User: The target is a DUF3775 domain-containing protein from Rhodobacterales: MLDISLAKIVRVIALAREYGSDGVSTRRYISELNEDEQSSLVALMWVGRGSYAPDDIEEARRLAVAEHTAPTETYLGGEPQLADMLEDGLDAMEINVADAEDHLRERP
The starting binder is a nanobody: EVQLQASGGGLVQAGGSLRLSCAASRSLFSKYPVGWYRQAPGKQRELVASISSDGRTYYPDSVKGRFAISRDNAENTVYLQMNSLKPEDTAVYYCNTMVPYRPDFWGQGTQVTVSS

Predicted structure:
């Protein structure tokens, strides 16, 4: 179970795509999330990169809490594919993204 | 730093098999997930197999049923058995262990080339 809102996940994705995973704005936003939100973000990225199956999201989140030995924004910022991994994690978890995407359903 | 070395690549005919090995300098494989990844020219690196610390495995649909990951903790080695190989499996293959909160280190990888 993820302890972070979809809106905050989407915000991190947007920042990473615009400024890079290690961009100042991206790192600052991640650093200001609380520990439960940060560990959820890390677990989602691990699912997205294939290190954990979606069904193992709770195990991944527990490991992220237990092994939190470096700043989350530094760790995630070191992943140039962060945005793609977070999106892949959302897809694997079957989490629906905001209504704006629903308006694009009619074209190929 | 933990160093991972993938080996066992080579040239093989379509339909053939190869077994890749991934050796670590330290006994970290029993603690963290290990993944095999591949990267073809001009494409992003993609996962092809992972094994959790407790032995659970995961495969994307593109290789499911053809590839098998296994771990030998006594030898600090992870293997990838690749069967029914296709030309689209041609890539440089990398192994990596996910050490929480540490940057990935990919190394050189091992080239697998599948000819028709």
């Amino acid at each position: 179970m993820l302890d972070i809102s979809l809106a905050k996940i989407v915000r991190v994705i947007a920042l990473a795509r615009e400024y890079g995973s290690d961009g100042v704005s991206t790192r600052r936003y991640i650093s200001e999330l609380n520990e439960d939100e940060q560990s959820s973000l890390v677990a989602l990225m691990w699912v997205g990169r294939g290190s954990y199956a979606p069904d193992d999201i709770e195990e991944a989140r527990r490991l992220a809490v237990a092994e939190h030995t470096a700043p989350t924004e530094t760790y995630l910022g070191g992943e140039p594919q962060l945005a793609d991994m977070l999106e892949d994690g959302l897809d694997a978890m079957e989490i629906n993204v905001a209504d704006a995407e629903d308006h694009l359903r009619e074209r190929p | 730093e933990v160093q991972l070395q993938a080996s066992g690549g080579g040239l093989v005919q379509a339909g053939g098999s190869l077994r890749l090995s991934c050796a670590a300098s330290r006994s970290l494989f029993s603690k963290y997930p290990v993944g095999w990844y591949r990267q073809a020219p001009g494409k992003q690196r993609e996962l092809v197999a992972s094994i959790s610390s407790d032995g659970r495995t995961y495969y994307p649909d593109s290789v499911k049923g053809r590839f098998a990951i296994s771990r030998d903790n006594a030898e600090n080695t992870v293997y990838l058995q690749m069967n029914s190989l296709k030309p689209e499996d041609t890539a440089v293959y990398y192994c990596n262990t996910m050490v929480p909160y540490r940057p990935d280190f990919w190394g050189q990888g091992t080239q697998v080339t599948v000819s028709s």
Where do they meet?

Advisor: The site spans target helices bearing W46, R49, E59, L63 and E67, and loops including G50 to A53. The binder's CDR2 lies by target G50 and E59, while its CDR3 covers target W46 and reaches Y75. Numbering is sequential along each chain, with no antibody scheme. All structures and binding outcomes here are computational estimates, not measurements.

User: What does mutating the binder from S to G at position 53 do?

Advisor: Predicted affinity is essentially unchanged, so the start remains the incumbent, the best design so far. This CDR2 serine only grazes target E59, and glycine makes no lasting contact.

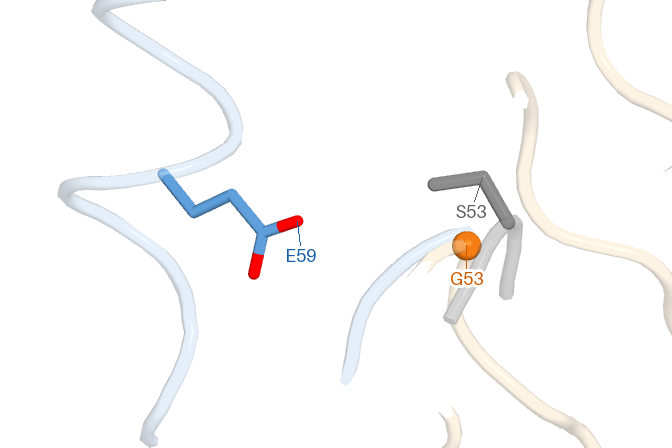
S to G at position 53 by target E59, with the old side chain gray, the new orange and target residues blue. Here and below, any dashes link polar atoms that lie close in one sampled model; the text goes by what most predictions agree on, which may be fewer bonds.

User: What about S to T at position 50, M to D at 98, Y to H at 101 and R to Y at 102?

Advisor: Computed binding goes down sharply, and the mutant cannot be placed reliably. In CDR3, M98 lies against target W46 and Y52, and Y101 against target V42, A64 and Y75. Losing that packing is a plausible cause, though no mutation is isolated.

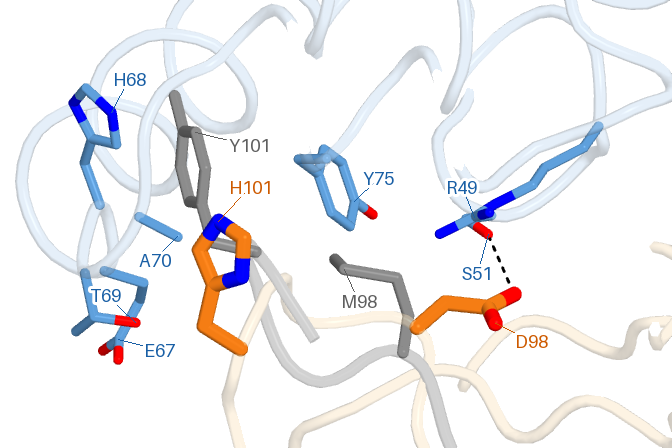
Y to H at position 101 and M to D at 98, with target R49, E67 and Y75.

User: And S to D at position 50 with Y to R at 101?

Advisor: The predicted effect is strongly negative, with no dependable pose. Charges replace both the serine that hydrogen-bonds to the target's G50 backbone and the well-packed tyrosine, and either may be costly to bury.

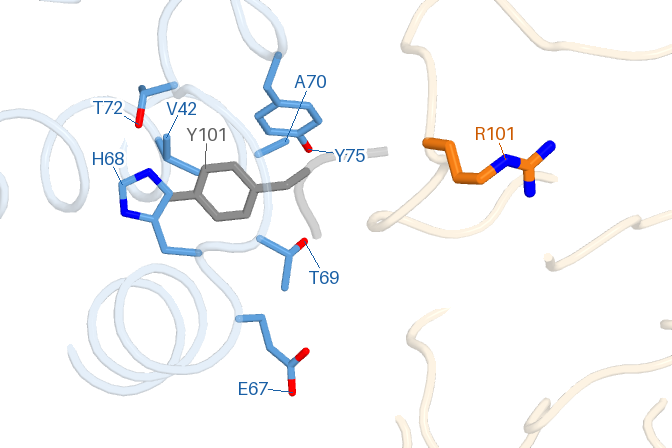
Y to R at position 101, overlaid on the incumbent's pose near target V42, E67 and Y75.

User: How about S to G at position 53, D to G at 54, M to L at 98 and R to Y at 102?

Advisor: Predicted affinity increases, making this the incumbent. D54 sits near the like-charged target E59, whereas G54 hydrogen-bonds to it through the backbone. L98 keeps the packing on target W46 and R49, and position 102 still only brushes target Y75. Relief of repulsion may help, but the credit belongs to the set.

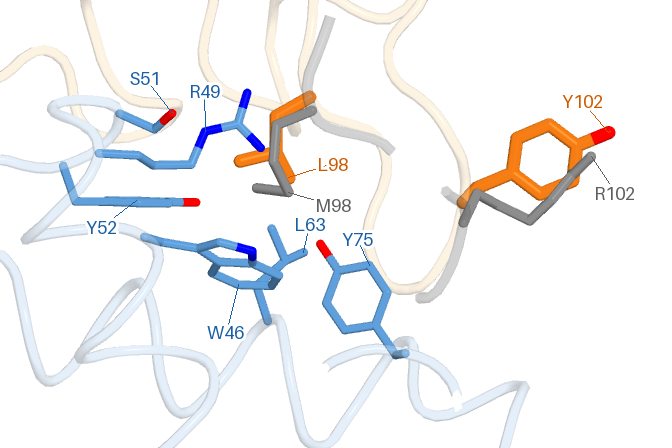
M to L at position 98 and R to Y at 102, with target W46, R49 and Y75.

User: What follows from Y to Q at position 32 and S to G at 50?

Advisor: Computed binding goes down. In CDR1, Y32 rests against target L63 and E67 and hydrogen-bonds to the latter, while glutamine holds neither. Glycine also gives up the serine's bond to target G50, so either loss could matter.

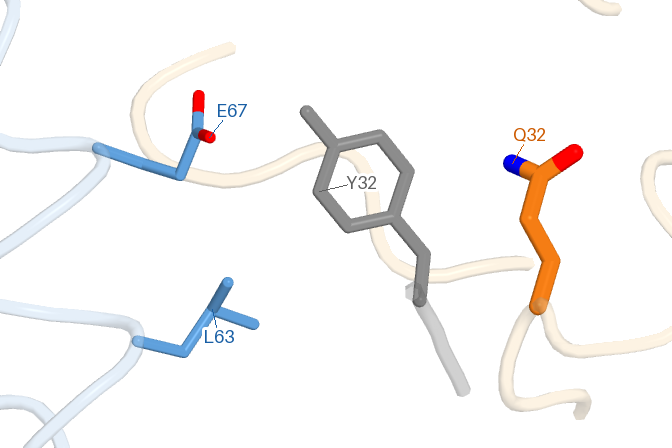
Y to Q at position 32, with target L63 and E67.

User: And P to H at position 33?

Advisor: This is expected to reduce affinity greatly. The CDR1 proline fits against target S51 and Y52, but histidine keeps only the former, and binder L47 and S50 lose their hold on target G50. The larger ring probably crowds this loop.

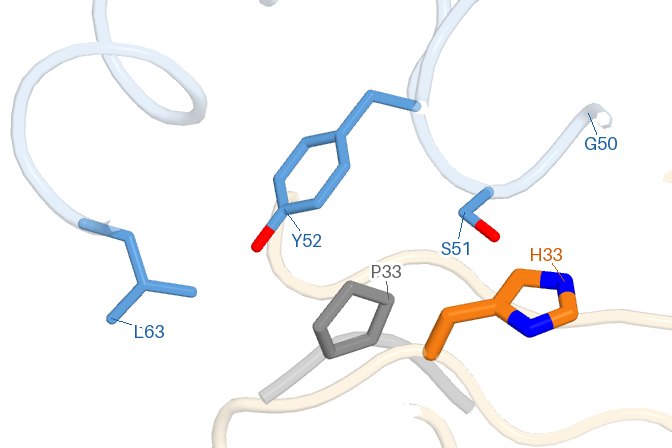
P to H at position 33, with target G50, S51 and Y52.

User: What about L to I at position 28, G to S at 53, L to E at 98 and Y to R at 102?

Advisor: Predicted affinity decreases steeply, and the pose is uncertain. L28 has no stable contact, and G53 and Y102 have only light ones. Putting a charge where L98 meets target W46 is one suspect, but the other mutations may contribute.

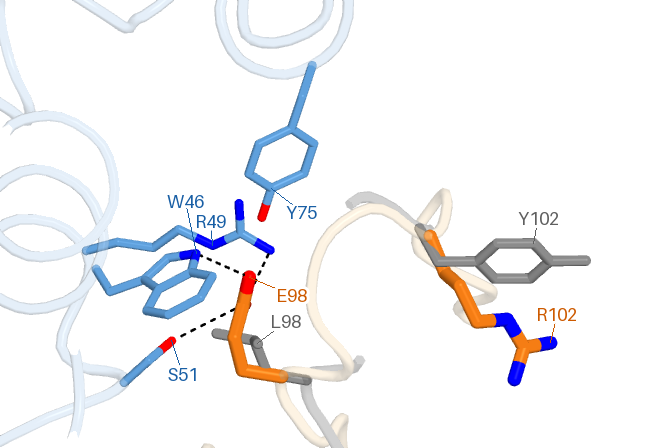
L to E at position 98 and Y to R at 102, with target W46, R49 and Y75.

User: How does Y to I at position 32 fare with N to D at 96?

Advisor: Computed binding goes far down, leaving no trustworthy pose. Isoleucine cannot reproduce the tyrosine's hydrogen bond to target E67. N96 skims target R49, but an acid there does not rescue the pair.

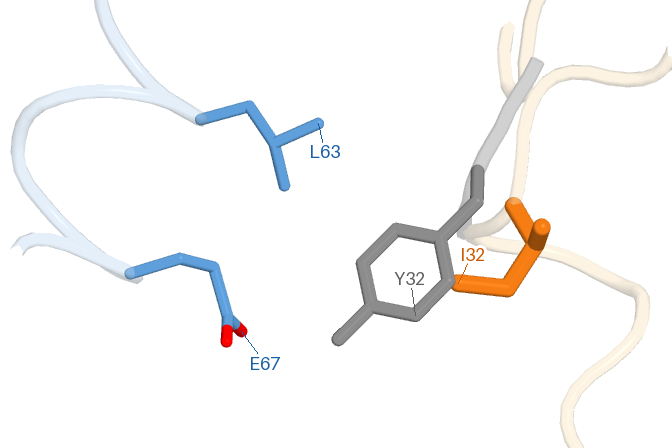
Y to I at position 32, overlaid on the incumbent's pose near target L63 and E67.

User: And Y to M at position 32 alone?

Advisor: The predicted effect is strongly negative. Methionine just reaches target L63 and loses target E67, suggesting that a hydrophobic chain cannot stand in for tyrosine's ring and hydroxyl.

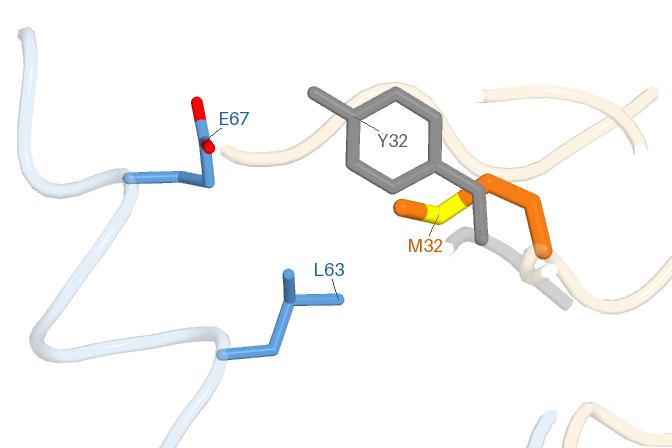
Y to M at position 32, with target L63 and E67.

User: What does G to A at position 54 do?

Advisor: It is expected to enhance affinity greatly, and the mutant becomes the incumbent. The backbone bond to target E59 persists, while binder S50 gains packing on target S51, and binder Y58 on target A53. Alanine is less flexible than glycine and may steady CDR2.

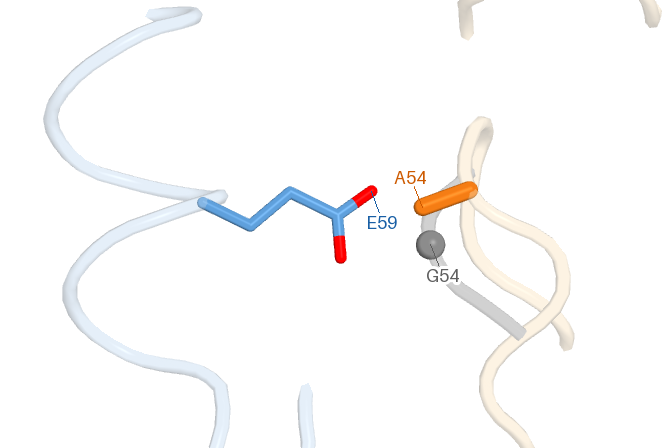
G to A at position 54, with target E59.

User: What about S to F at position 50, R to S at 56, L to K at 98 and Y to H at 102?

Advisor: Predicted affinity decreases sharply. K98 puts a positive charge beside target R49, which loses its salt bridge to binder D104. F50 lacks the bond to target G50, and S56 trades a salt bridge with target D56 for a hydrogen bond. The blame cannot be divided among them.

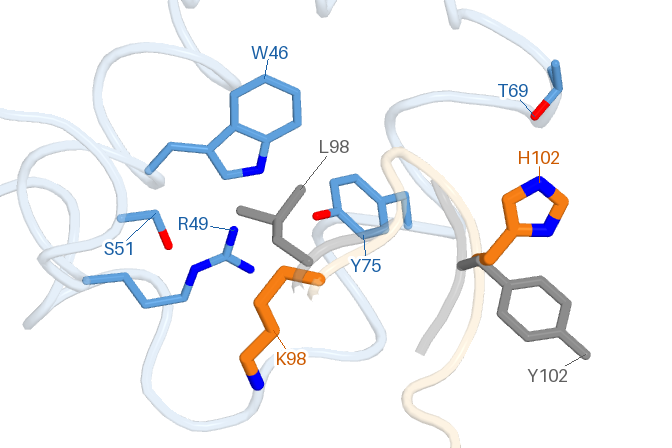
L to K at position 98 and Y to H at 102, with target W46, R49 and Y75.

User: And G to S at position 53 with Y to R at 102?

Advisor: Computed binding goes down a long way. Both positions remain marginal contacts, yet binder Y32 loses its grip on target E67. The earlier neutral swap at 53 points tentatively to an indirect effect of R102, although the background now differs.

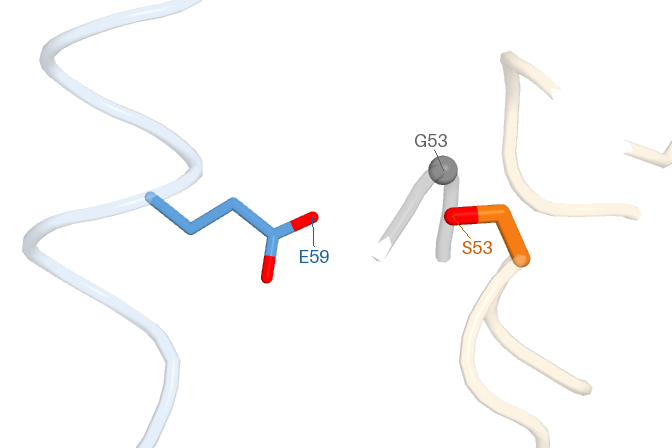
G to S at position 53, with target E59.

User: How about K to H at position 31?

Advisor: The predicted effect is negative. This CDR1 lysine forms a salt bridge with target E67, whereas the shorter, mostly neutral histidine merely grazes target L63. The lost charge pair is the likely cost.

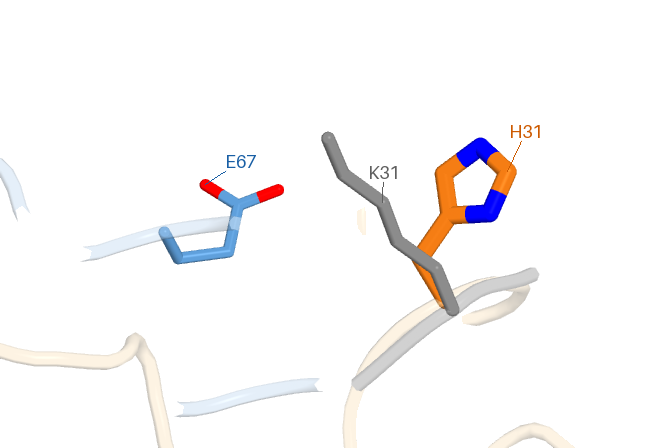
K to H at position 31, with target E67.

User: What comes of P to S at position 100 and Y to F at 101?

Advisor: Together they are expected to reduce affinity severely, and no reliable pose emerges. P100 nestles against target W46, L63 and E67. Serine may loosen CDR3, while phenylalanine removes the hydroxyl of the extensively packed Y101.

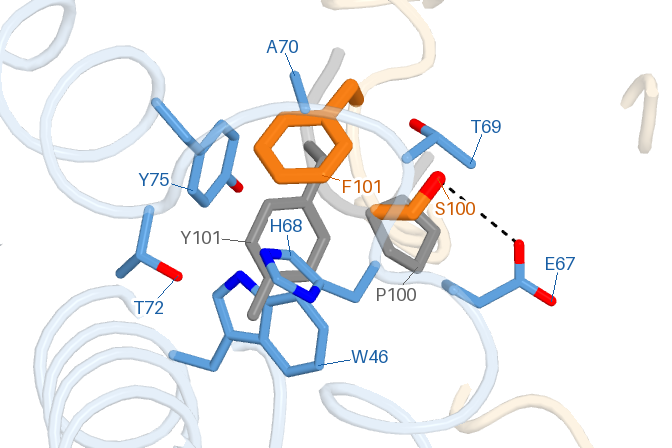
Y to F at position 101 and P to S at 100, with target W46, E67 and Y75.

User: And Y to F at position 102?

Advisor: Predicted affinity decreases. Both rings only brush target Y75, with phenylalanine also skimming target T69, and binder Y101 even regains a hydrogen bond to the target's A64 backbone. The contacts do not explain this result.

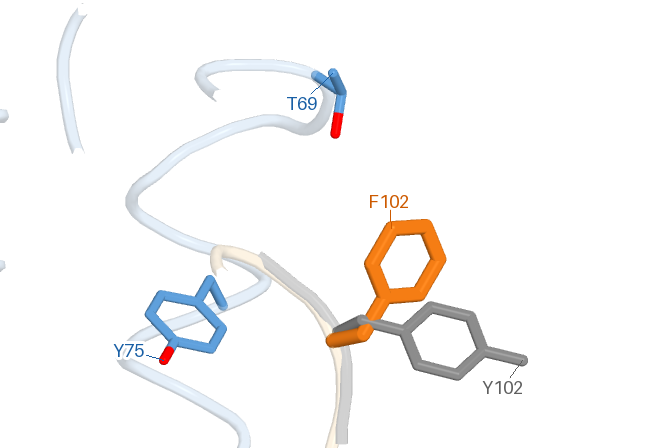
Y to F at position 102, with target T69 and Y75.

User: What about P to R at position 33 and D to P at 104?

Advisor: Computed binding goes down heavily, with the placement unresolved. Arginine may be too large where P33 meets target Y52, and proline cannot replace the salt bridge from D104 to target R49.

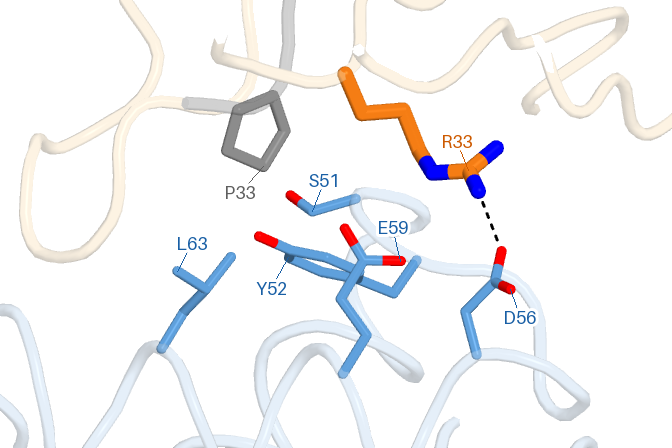
P to R at position 33, with target S51, Y52 and E59.

User: How about S to D at position 50, Y to N at 58, Y to R at 101 and Y to K at 102?

Advisor: The predicted effect is very negative, without a credible pose. The mutant removes the Y58 ring that covers target G50 and A53, along with S50 and Y101, so CDR2 and CDR3 probably both suffer.

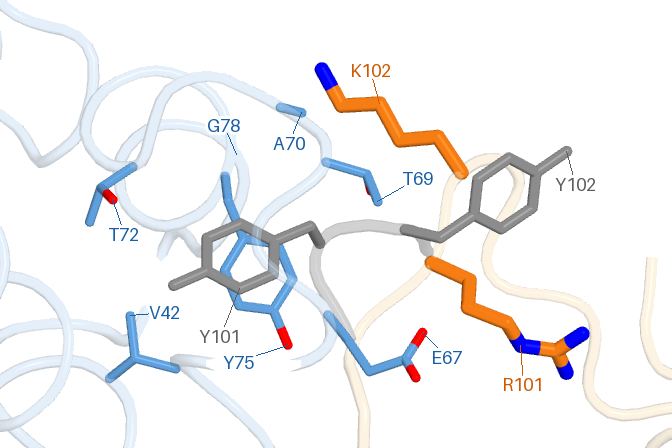
Y to R at position 101 and Y to K at 102, overlaid on the incumbent's pose near target V42, E67 and Y75.

User: And V to M at position 34 with R to G at 56?

Advisor: Computed binding goes up, and this mutant takes over as the incumbent. Neither residue at 34 holds a target contact. G56 gives up the salt bridge to target D56, while binder G53 gains a backbone hydrogen bond to target E59. CDR2 may settle more favorably, though either mutation could be responsible.

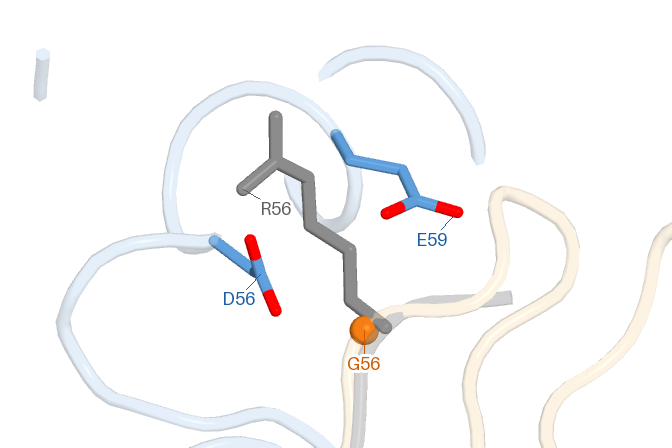
R to G at position 56, with target D56 and E59.

User: What about N to W at position 96 and Y to N at 102?

Advisor: Predicted affinity holds about level, so the incumbent stays. W96 adds packing on target S51, binder L98 loses it on target R49, and N102 remains peripheral. Gains and losses may cancel.

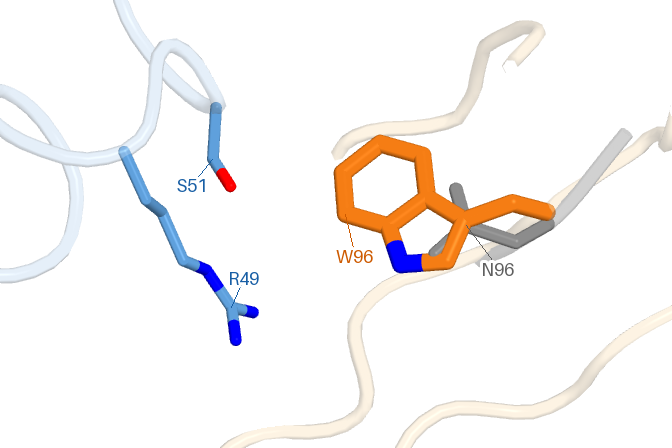
N to W at position 96, with target R49 and S51.

User: Which design comes out best overall?

Advisor: The incumbent, with predicted binding far above the start, is: EVQLQASGGGLVQAGGSLRLSCAASRSLFSKYPMGWYRQAPGKQRELVASISGAGGTYYPDSVKGRFAISRDNAENTVYLQMNSLKPEDTAVYYCNTLVPYYPDFWGQGTQVTVSS
It carries V to M at position 34, S to G at 53, D to A at 54, R to G at 56, M to L at 98 and R to Y at 102.

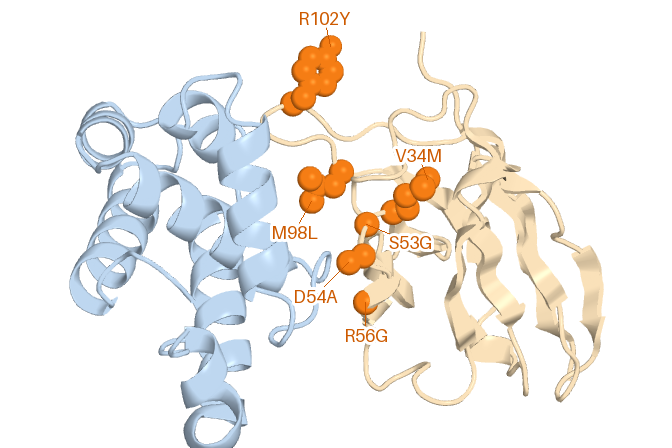
The final complex, with the target pale blue, the binder pale orange and side chains that differ from the start as orange spheres.

User: What does this target want from a binder?

Advisor: In CDR1, the predictions favor a positive K31 and an aromatic, hydrogen-bonding Y32 at target E67, with a compact P33 against target Y52. In CDR2, they favor the S50 hydroxyl and Y58 ring along the target's G50 loop, and small, uncharged residues whose backbones bond to target E59, especially alanine at 54.

In CDR3, they favor hydrophobic L98 and P100 on target W46, a broadly packed Y101, and an acidic D104 opposite target R49, although these positions change only in combination. Tyrosine is preferred to phenylalanine at 102 despite its slight contact. The predictions argue against losing K31 or Y32 and against bulk at 33, and, less certainly, against charges at 50, 98 or 101.